# Design review: a minibinder for a Clostridium botulinum protein

The target is a putative DNA-binding protein from Clostridium botulinum.

Target sequence: MYSKNIANSYIPNYLNRYIQAKKGNLDLLKNNYIYWNEVVYVVKNRLKEIRMREYLMDQKAFAEMLGIKKSTYNTIELNKVQGNAETLLTIAKALNRKVEDIWYLED

Starting binder: MTNKEIKAIAQEVYEEVAGPEENLKGLSEEEAKEIGMKAVLKMIVKLGGDPSAEDLLKANAVYNLKVENKLQEQ

Computed backbone of the complex, before any changes:
């Protein structure tokens, strides 16, 4: 599920039109979920480090603590997807960490 | 552009657009759309006026992480 909260400065139509013009291919712009997944492939997360170093839990226990399905958590931890804004906020709140302390653009 | 430069630009856009908003959660849908458009346009300009799709996506992702951070604080 992707966020419909435009207050998070998403303007899918305008951003999608710009990306379309630069790429000439609309496959990445078919819906906000595909767009959001494409955006989050450029950022990474620190979830594995946090889970293993601070919580000392396996993935199943950690996902249960976060209130997320294990399969969903696993794909996020591996940086295959990062989830929508609601998921990011849920994880950050559960870990008592800022979103930017978990997700980042690698230098 | 390097990722370091892109992160700096995203921070500048955040400070100019979403950062000053006293109540981001309280914005109407129309106000939120206006702020989002302003941020994207500023990113395009600061990225040189004609950025690649990848550079704009990176800047927008970093900007949105900062917005989510601010929402978490509210």
């Amino acid at each position: 599920m992707y966020s419909k909260n435009i207050a998070n400065s998403y303007i899918p139509n305008y951003l999608n039109r710009y990306i379309q013009a630069k790429k000439g291919n609309l496959d990445l712009l078919k819906n906000n979920y595909i767009y959001w997944n494409e955006v989050v492939y450029v950022v990474k997360n620190r979830l594995k480090e946090i889970r293993m170093r601070e919580y000392l839990m396996d993935q199943k226990a950690f996902a249960e603590m976060l209130g997320i399905k294990k399969s969903t958590y696993n794909t996020i931890e591996l940086n295959k997807v990062q989830g929508n804004a609601e998921t990011l906020l849920t994880i950050a709140k559960a870990l008592n960490r800022k979103v930017e302390d978990i997700w980042y653009l690698e230098d | 552009m390097t990722n370091k430069e892109i992160k700096a630009i995203a921070q500048e856009v955040y400070e100019e657009v979403a950062g000053p908003e006293e109540n981001l959660k309280g914005l109407s849908e129309e106000e939120a759309k206006e702020i989002g458009m302003k941020a994207v346009l500023k990113m395009i300009v600061k990225l040189g006026g004609d950025p690649s799709a990848e550079d704009l996506l990176k800047a927008n992702a970093v900007y949105n992480l900062k917005v989510e951070n601010k929402l978490q604080e509210q």

Nothing here is measured experimentally; all structures and effects on binding are computational predictions.

## 1. E68A

Binder Glu68, in helix 3, hydrogen-bonds to target Asn8 and rests against target Ala85 and Val99. The swap to alanine is computed to be favorable and becomes the running best. Ala68 keeps only the Val99 contact, while binder Gln72 gains target Leu89. A charged group may cost more to bury in this largely nonpolar spot than its hydrogen bond returns.

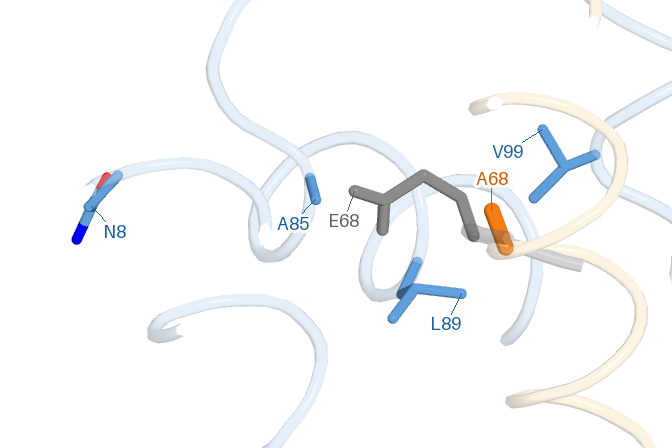
E68A, with the old side chain in gray, the new one in orange, and target Asn8, Ala85, Leu89 and Val99 in blue. These views use one predicted model apiece and draw its polar contacts as dashes; some don't hold up in repeat predictions, and the text doesn't count them.

## 2. E29P, M37E, N69E and Q72A

In binder helix 2, Glu29 grazes target Asn5 and Met37 lies against target Tyr14. In helix 3, Asn69 hydrogen-bonds to the target backbone at Val99 and Glu100, and Gln72 at Arg97 and Val99. Together the swaps are computed to be unfavorable and are dropped. Pro29 and Glu37 make no lasting contact, Glu69 keeps the Val99 bond, and Ala72 only brushes target Leu89. Lost packing and hydrogen bonds are plausible causes, but no swap can be singled out.

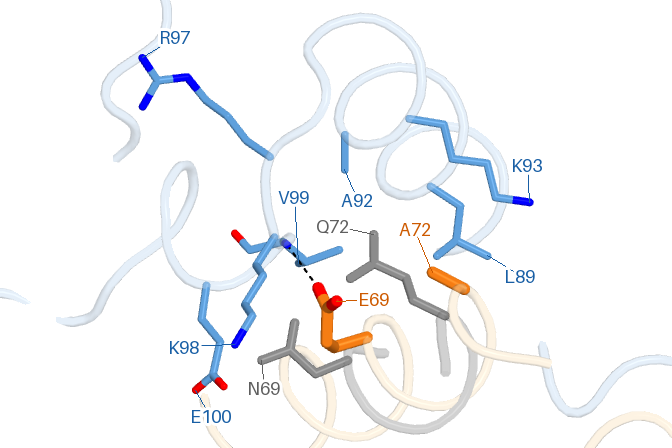
N69E and Q72A near target Leu89, Arg97, Lys98, Val99 and Glu100.

## 3. K33R

Binder Lys33, in helix 2, touches target Ser9. Arginine is computed to be about neutral, so lysine stays. Arg33 has no persistent target contact, suggesting that the original touch contributes little.

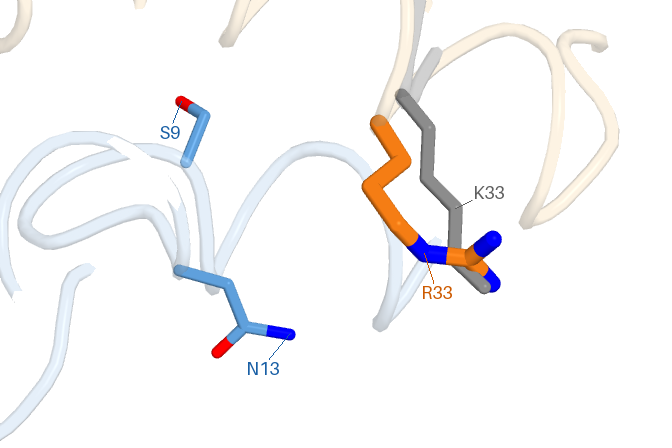
K33R beside target Ser9 and Asn13.

## 4. N64L

In binder helix 3, Asn64 just reaches target Tyr10 and Ile11. This step is computed to be favorable, and the running best takes the leucine. Leu64 nestles among target Tyr10, Ile11, Trp36 and Val39, and binder Leu24 gains packing and a backbone hydrogen bond with Tyr10. A hydrocarbon side chain probably fills this hydrophobic pocket better than a polar amide.

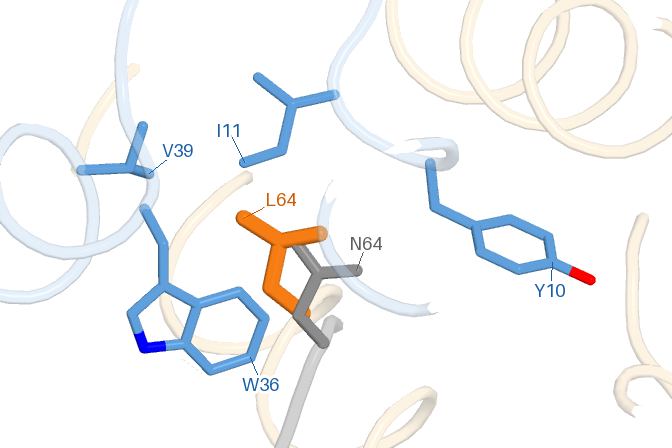
N64L among target Tyr10, Ile11, Trp36 and Val39.

## 5. A32M

Binder Ala32, in helix 2, sits against target Ser9 and Tyr10. Methionine is computed to be unfavorable and is not kept. Met32 finds no stable contact, and binder Leu24 loses its hold on Tyr10. The longer side chain likely does not fit where the helix approaches the target so closely.

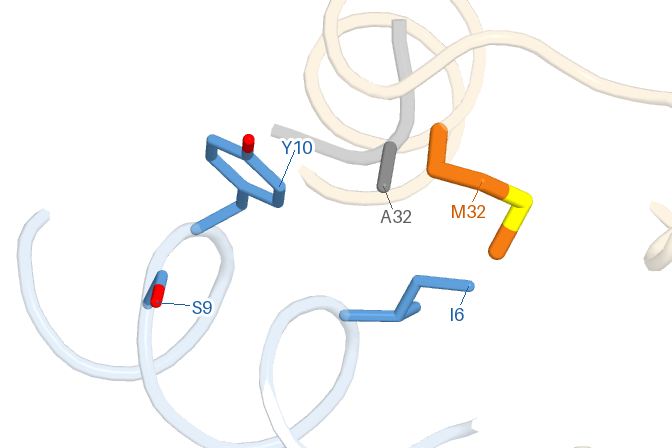
A32M with target Ile6, Ser9 and Tyr10.

## 6. N69R

Binder Asn69, hydrogen-bonded to the backbone of target Val99 and Glu100, now changes alone. The computed effect is essentially nil, and the running best stands. Arg69 exchanges those bonds for a salt bridge with Glu100, but also approaches the positive charge of target Lys98. The gain and the costs may cancel.

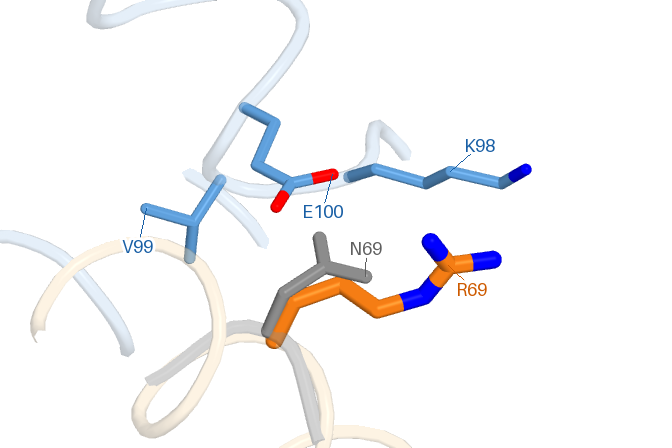
N69R with target Lys98, Val99 and Glu100.

## 7. K38E

Binder Lys38, in helix 2, has no regular contact with the target. Reversing its charge is computed to be favorable, and the swap is carried forward. Glu38 also stays clear of the target, although binder Lys33 gains a hydrogen bond to the backbone of target Ile11. Direct contacts do not explain the result; longer-range electrostatics might.

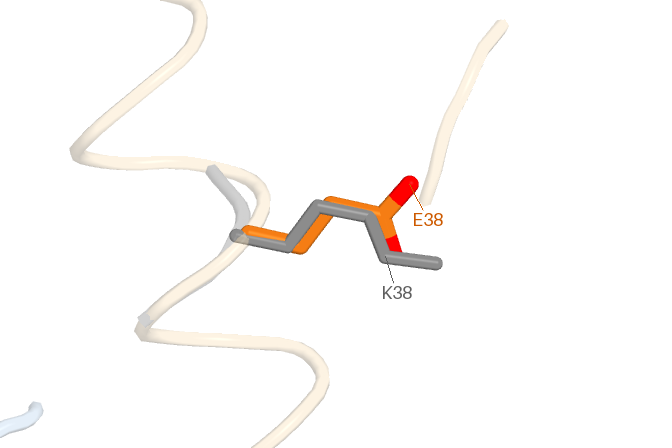
K38E, with no target residue near enough to draw.

## 8. K4M

In binder helix 1, Lys4 lightly touches target Asp107. With methionine computed to be neither favorable nor unfavorable, the running best is unchanged. Met4 lies against Asp107 and binder Ile35 meets target Tyr10, but a nonpolar side chain presumably gains little beside a carboxylate.

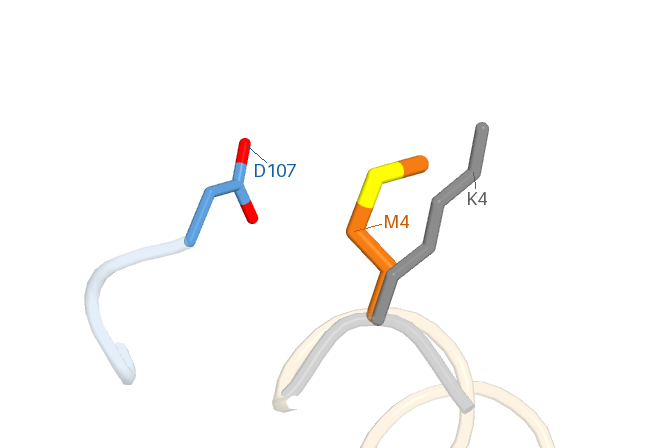
K4M beside target Asp107.

## 9. L65I

Binder Leu65, in helix 3, presses against target Val43 and Trp103. Its isomer is computed to be unfavorable, so leucine remains. Ile65 keeps Trp103 but trades Val43 for target Val99 and Glu100, and binder Ile44 loses target Tyr14. Since both side chains are hydrophobic, shape is the likely issue: isoleucine branches closer to the backbone.

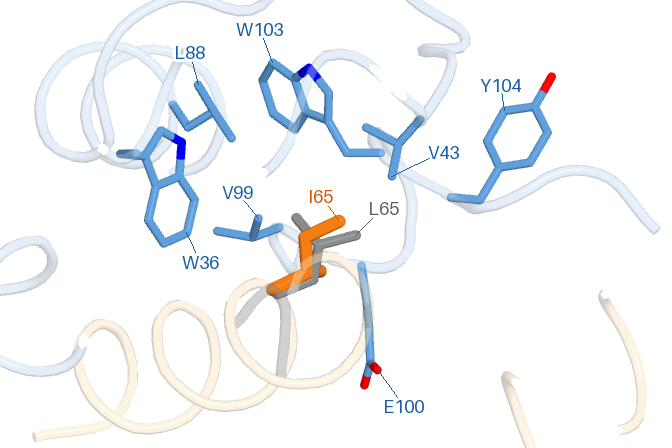
L65I among target Val43, Val99, Glu100 and Trp103.

## 10. A61I

Binder Ala61, in helix 3, meets target Val39 and Val40. The swap is computed to be strongly unfavorable and is discarded. Ile61 contacts target Val39 and Val42, while farther away binder Leu24 loses its hydrogen bond to target Tyr10, and binder Ala32 and Lys33 lose contacts with target Ser9. Extra bulk at a tight spot seems to lever the binder out of position.

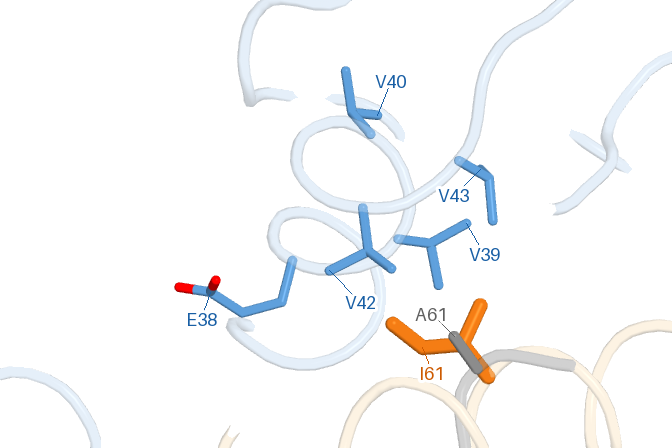
A61I facing target Val39, Val40, Val42 and Val43.

## 11. E22P, K33M, M37Q and Y63F

Binder Glu22, in a loop, and Tyr63, in helix 3, have no consistent target contacts. In helix 2, Lys33 hydrogen-bonds to the target backbone at Ser9 and Ile11, and Met37 touches target Pro12 and Tyr14. The combination is computed to be favorable and becomes the running best.

Met33 keeps the backbone-to-backbone bond with Ser9 and now touches Pro12, Gln37 retains Tyr14, and Pro22 and Phe63 remain off the interface. Binder Ala32, Ile35 and Val40 gain target Ile6, Tyr10 and Leu15, respectively. Helix 2 may sit more snugly, and proline may stiffen the loop, but the credit cannot be divided.

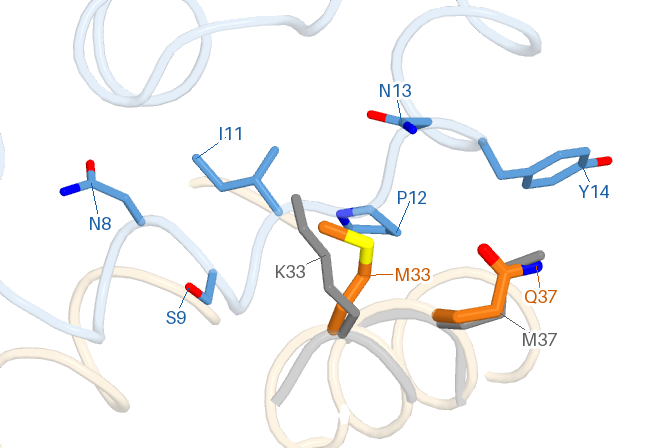
K33M and M37Q along target Ser9, Ile11, Pro12 and Tyr14.

## 12. V40M, D50R, V62W and Q72E

Binder Val40, in helix 2, contacts target Pro12, Tyr14 and Leu15, and binder Asp50, in a loop, forms a salt bridge with target Lys22. In helix 3, Val62 touches target Leu105 and Gln72 bonds to the target backbone. This set is computed to be highly unfavorable and is abandoned. The variant cannot be placed reliably, so its contacts are unknown. Crowding at the former valines or repulsion from Lys22 could contribute, but neither is tested separately.

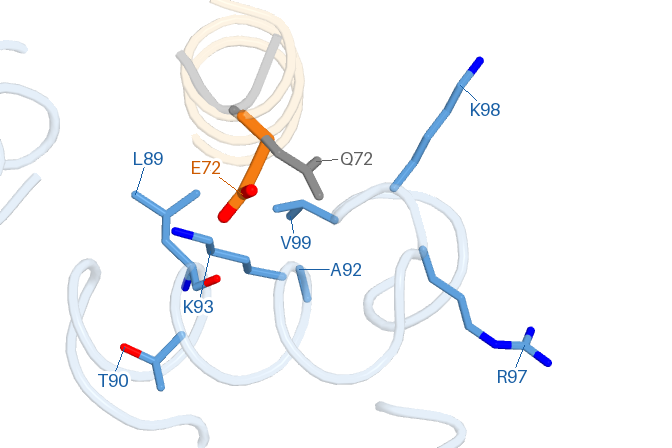
Q72E, with the variant overlaid on the earlier pose, near target Arg97, Lys98 and Val99.

## 13. P51L

Binder Pro51, in the loop before helix 3, rests on target Tyr18 and hydrogen-bonds to it through the backbone. Leucine is computed to be unfavorable by a wide margin, and proline stays. Leu51 has no sustained contact, and distant binder residues Leu24, Ala32 and Met33 lose packing too. The rigid ring probably both covers Tyr18 and shapes the turn that positions the helices.

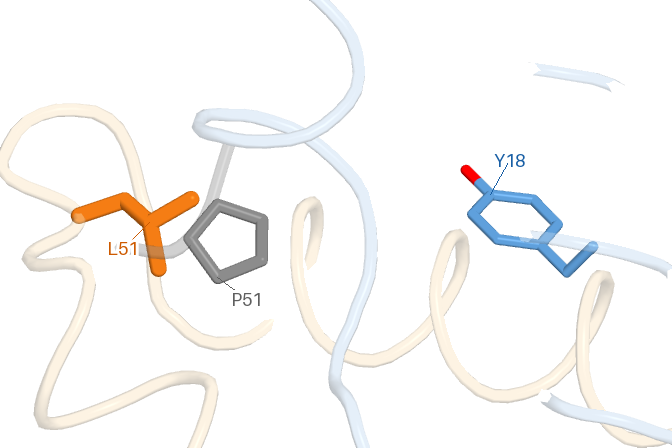
P51L beside target Tyr18.

## 14. K25M, S52Y, L57V and Q72D

Binder loop residues Lys25 and Ser52 skim target Ile6 and Lys22, respectively. In helix 3, Leu57 contacts target Ile19, Val39 and Val42, and Gln72 bonds to the backbone of target Arg97 and Val99. Computed to be strongly unfavorable, the step leaves the running best in place. No trustworthy arrangement of the complex emerges to explain this. The shorter Val57 and Asp72 might fail to reach their partners, but that is conjecture.

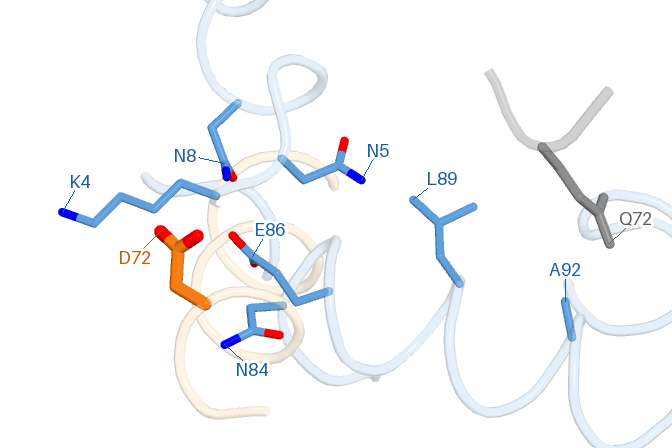
Q72D, with the variant overlaid on the earlier pose, near target Asn5, Asn8, Glu86 and Leu89.

## 15. A53L, L57F, A68L and L71M

These swaps all lie in binder helix 3. Ala53 touches target Ile19 and Lys23; Leu57, target Ile19, Val39 and Val42; Ala68, target Trp36 and Val99; and Leu71, target Ile6 and Ala7. The group is computed to be unfavorable and is set aside. The binder shifts: Leu53 and Met71 lack stable contacts, Phe57 meets target Glu38, and Leu68 touches target Ala85, Leu88 and Val99. The combined bulk likely prevents the helix from seating as before.

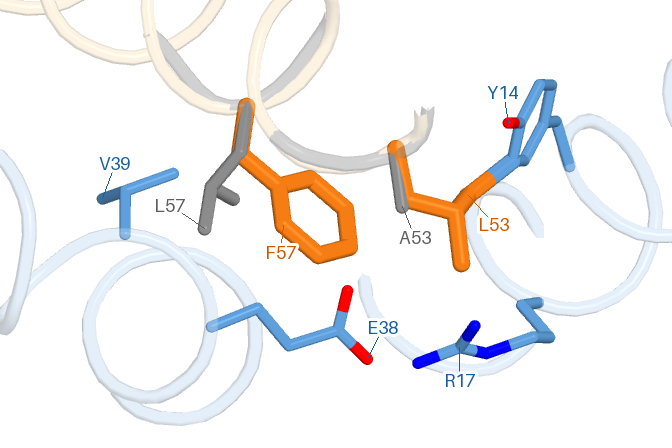
L57F and A53L, with the old binder overlaid on the new pose, near target Tyr14, Arg17, Glu38 and Val39.

## 16. A61L

Binder Ala61, still against target Val39 and Val40, becomes leucine. The swap is computed to be very unfavorable, and alanine is retained. Leu61 reaches target Trp36 and Val43 instead, while binder Leu24, Met33 and Gln37 lose packing against target Tyr10, Pro12 and Tyr14. With isoleucine faring similarly, size rather than branching appears to be the limit.

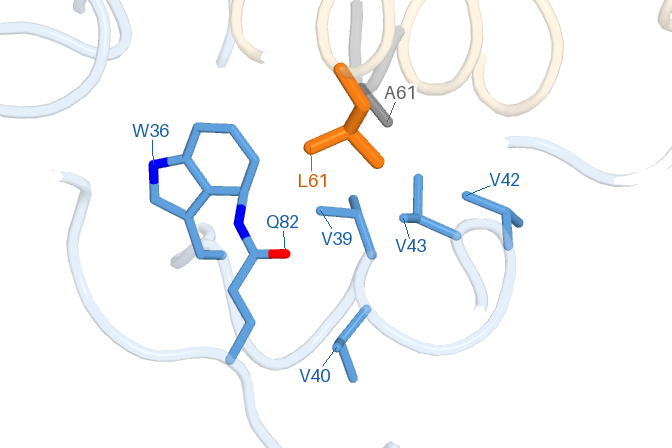
A61L among target Trp36, Val39, Val40 and Val43.

## The final design and what the target wants

The overall best design, from step 11, carries E22P, K33M, M37Q, K38E, Y63F, N64L and E68A. It is computed to be far more favorable than the start, with a confidently predicted interface.

Final binder: MTNKEIKAIAQEVYEEVAGPEPNLKGLSEEEAMEIGQEAVLKMIVKLGGDPSAEDLLKANAVFLLKVANKLQEQ

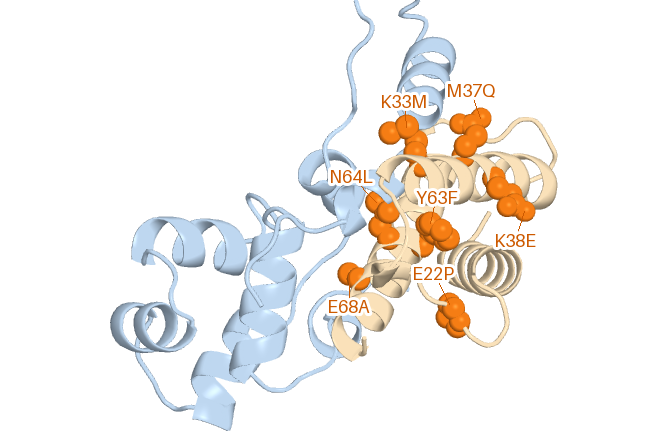
The final complex, with the target in pale blue, the binder in pale orange, and side chains that differ from the start as orange spheres.

The predictions favor a hydrophobic face on binder helix 3 that mixes leucines with alanines. Leu64 fills the pocket formed by target Tyr10, Ile11, Trp36 and Val39, and Leu65 suits the site at target Trp103 better than isoleucine. Position 61 is best left small, and alanine is preferred to glutamate at 68. Binder Ala53, Leu57 and Leu71 extend this face, though they are changed only in groups.

Elsewhere, the models favor a small Ala32 against target Ser9 and Tyr10, and Pro51 on target Tyr18. Binder Val40, Leu41 and Ile44 supply nonpolar cover for target Tyr14. Polar contacts line the edges: binder Lys7, Asp50 and Lys66 pair with target Asp107, Lys22 and Glu100, and binder Asn69 and Gln72 hydrogen-bond to the target backbone. Arginine is tolerated at 69, whereas every replacement of Gln72 comes in an unfavorable group, leaving its own importance uncertain.

The predictions argue most clearly against adding bulk at binder positions 61 and 32, replacing Pro51 with leucine, and putting isoleucine at 65. Each of these swaps also costs contacts elsewhere in the modelled interface.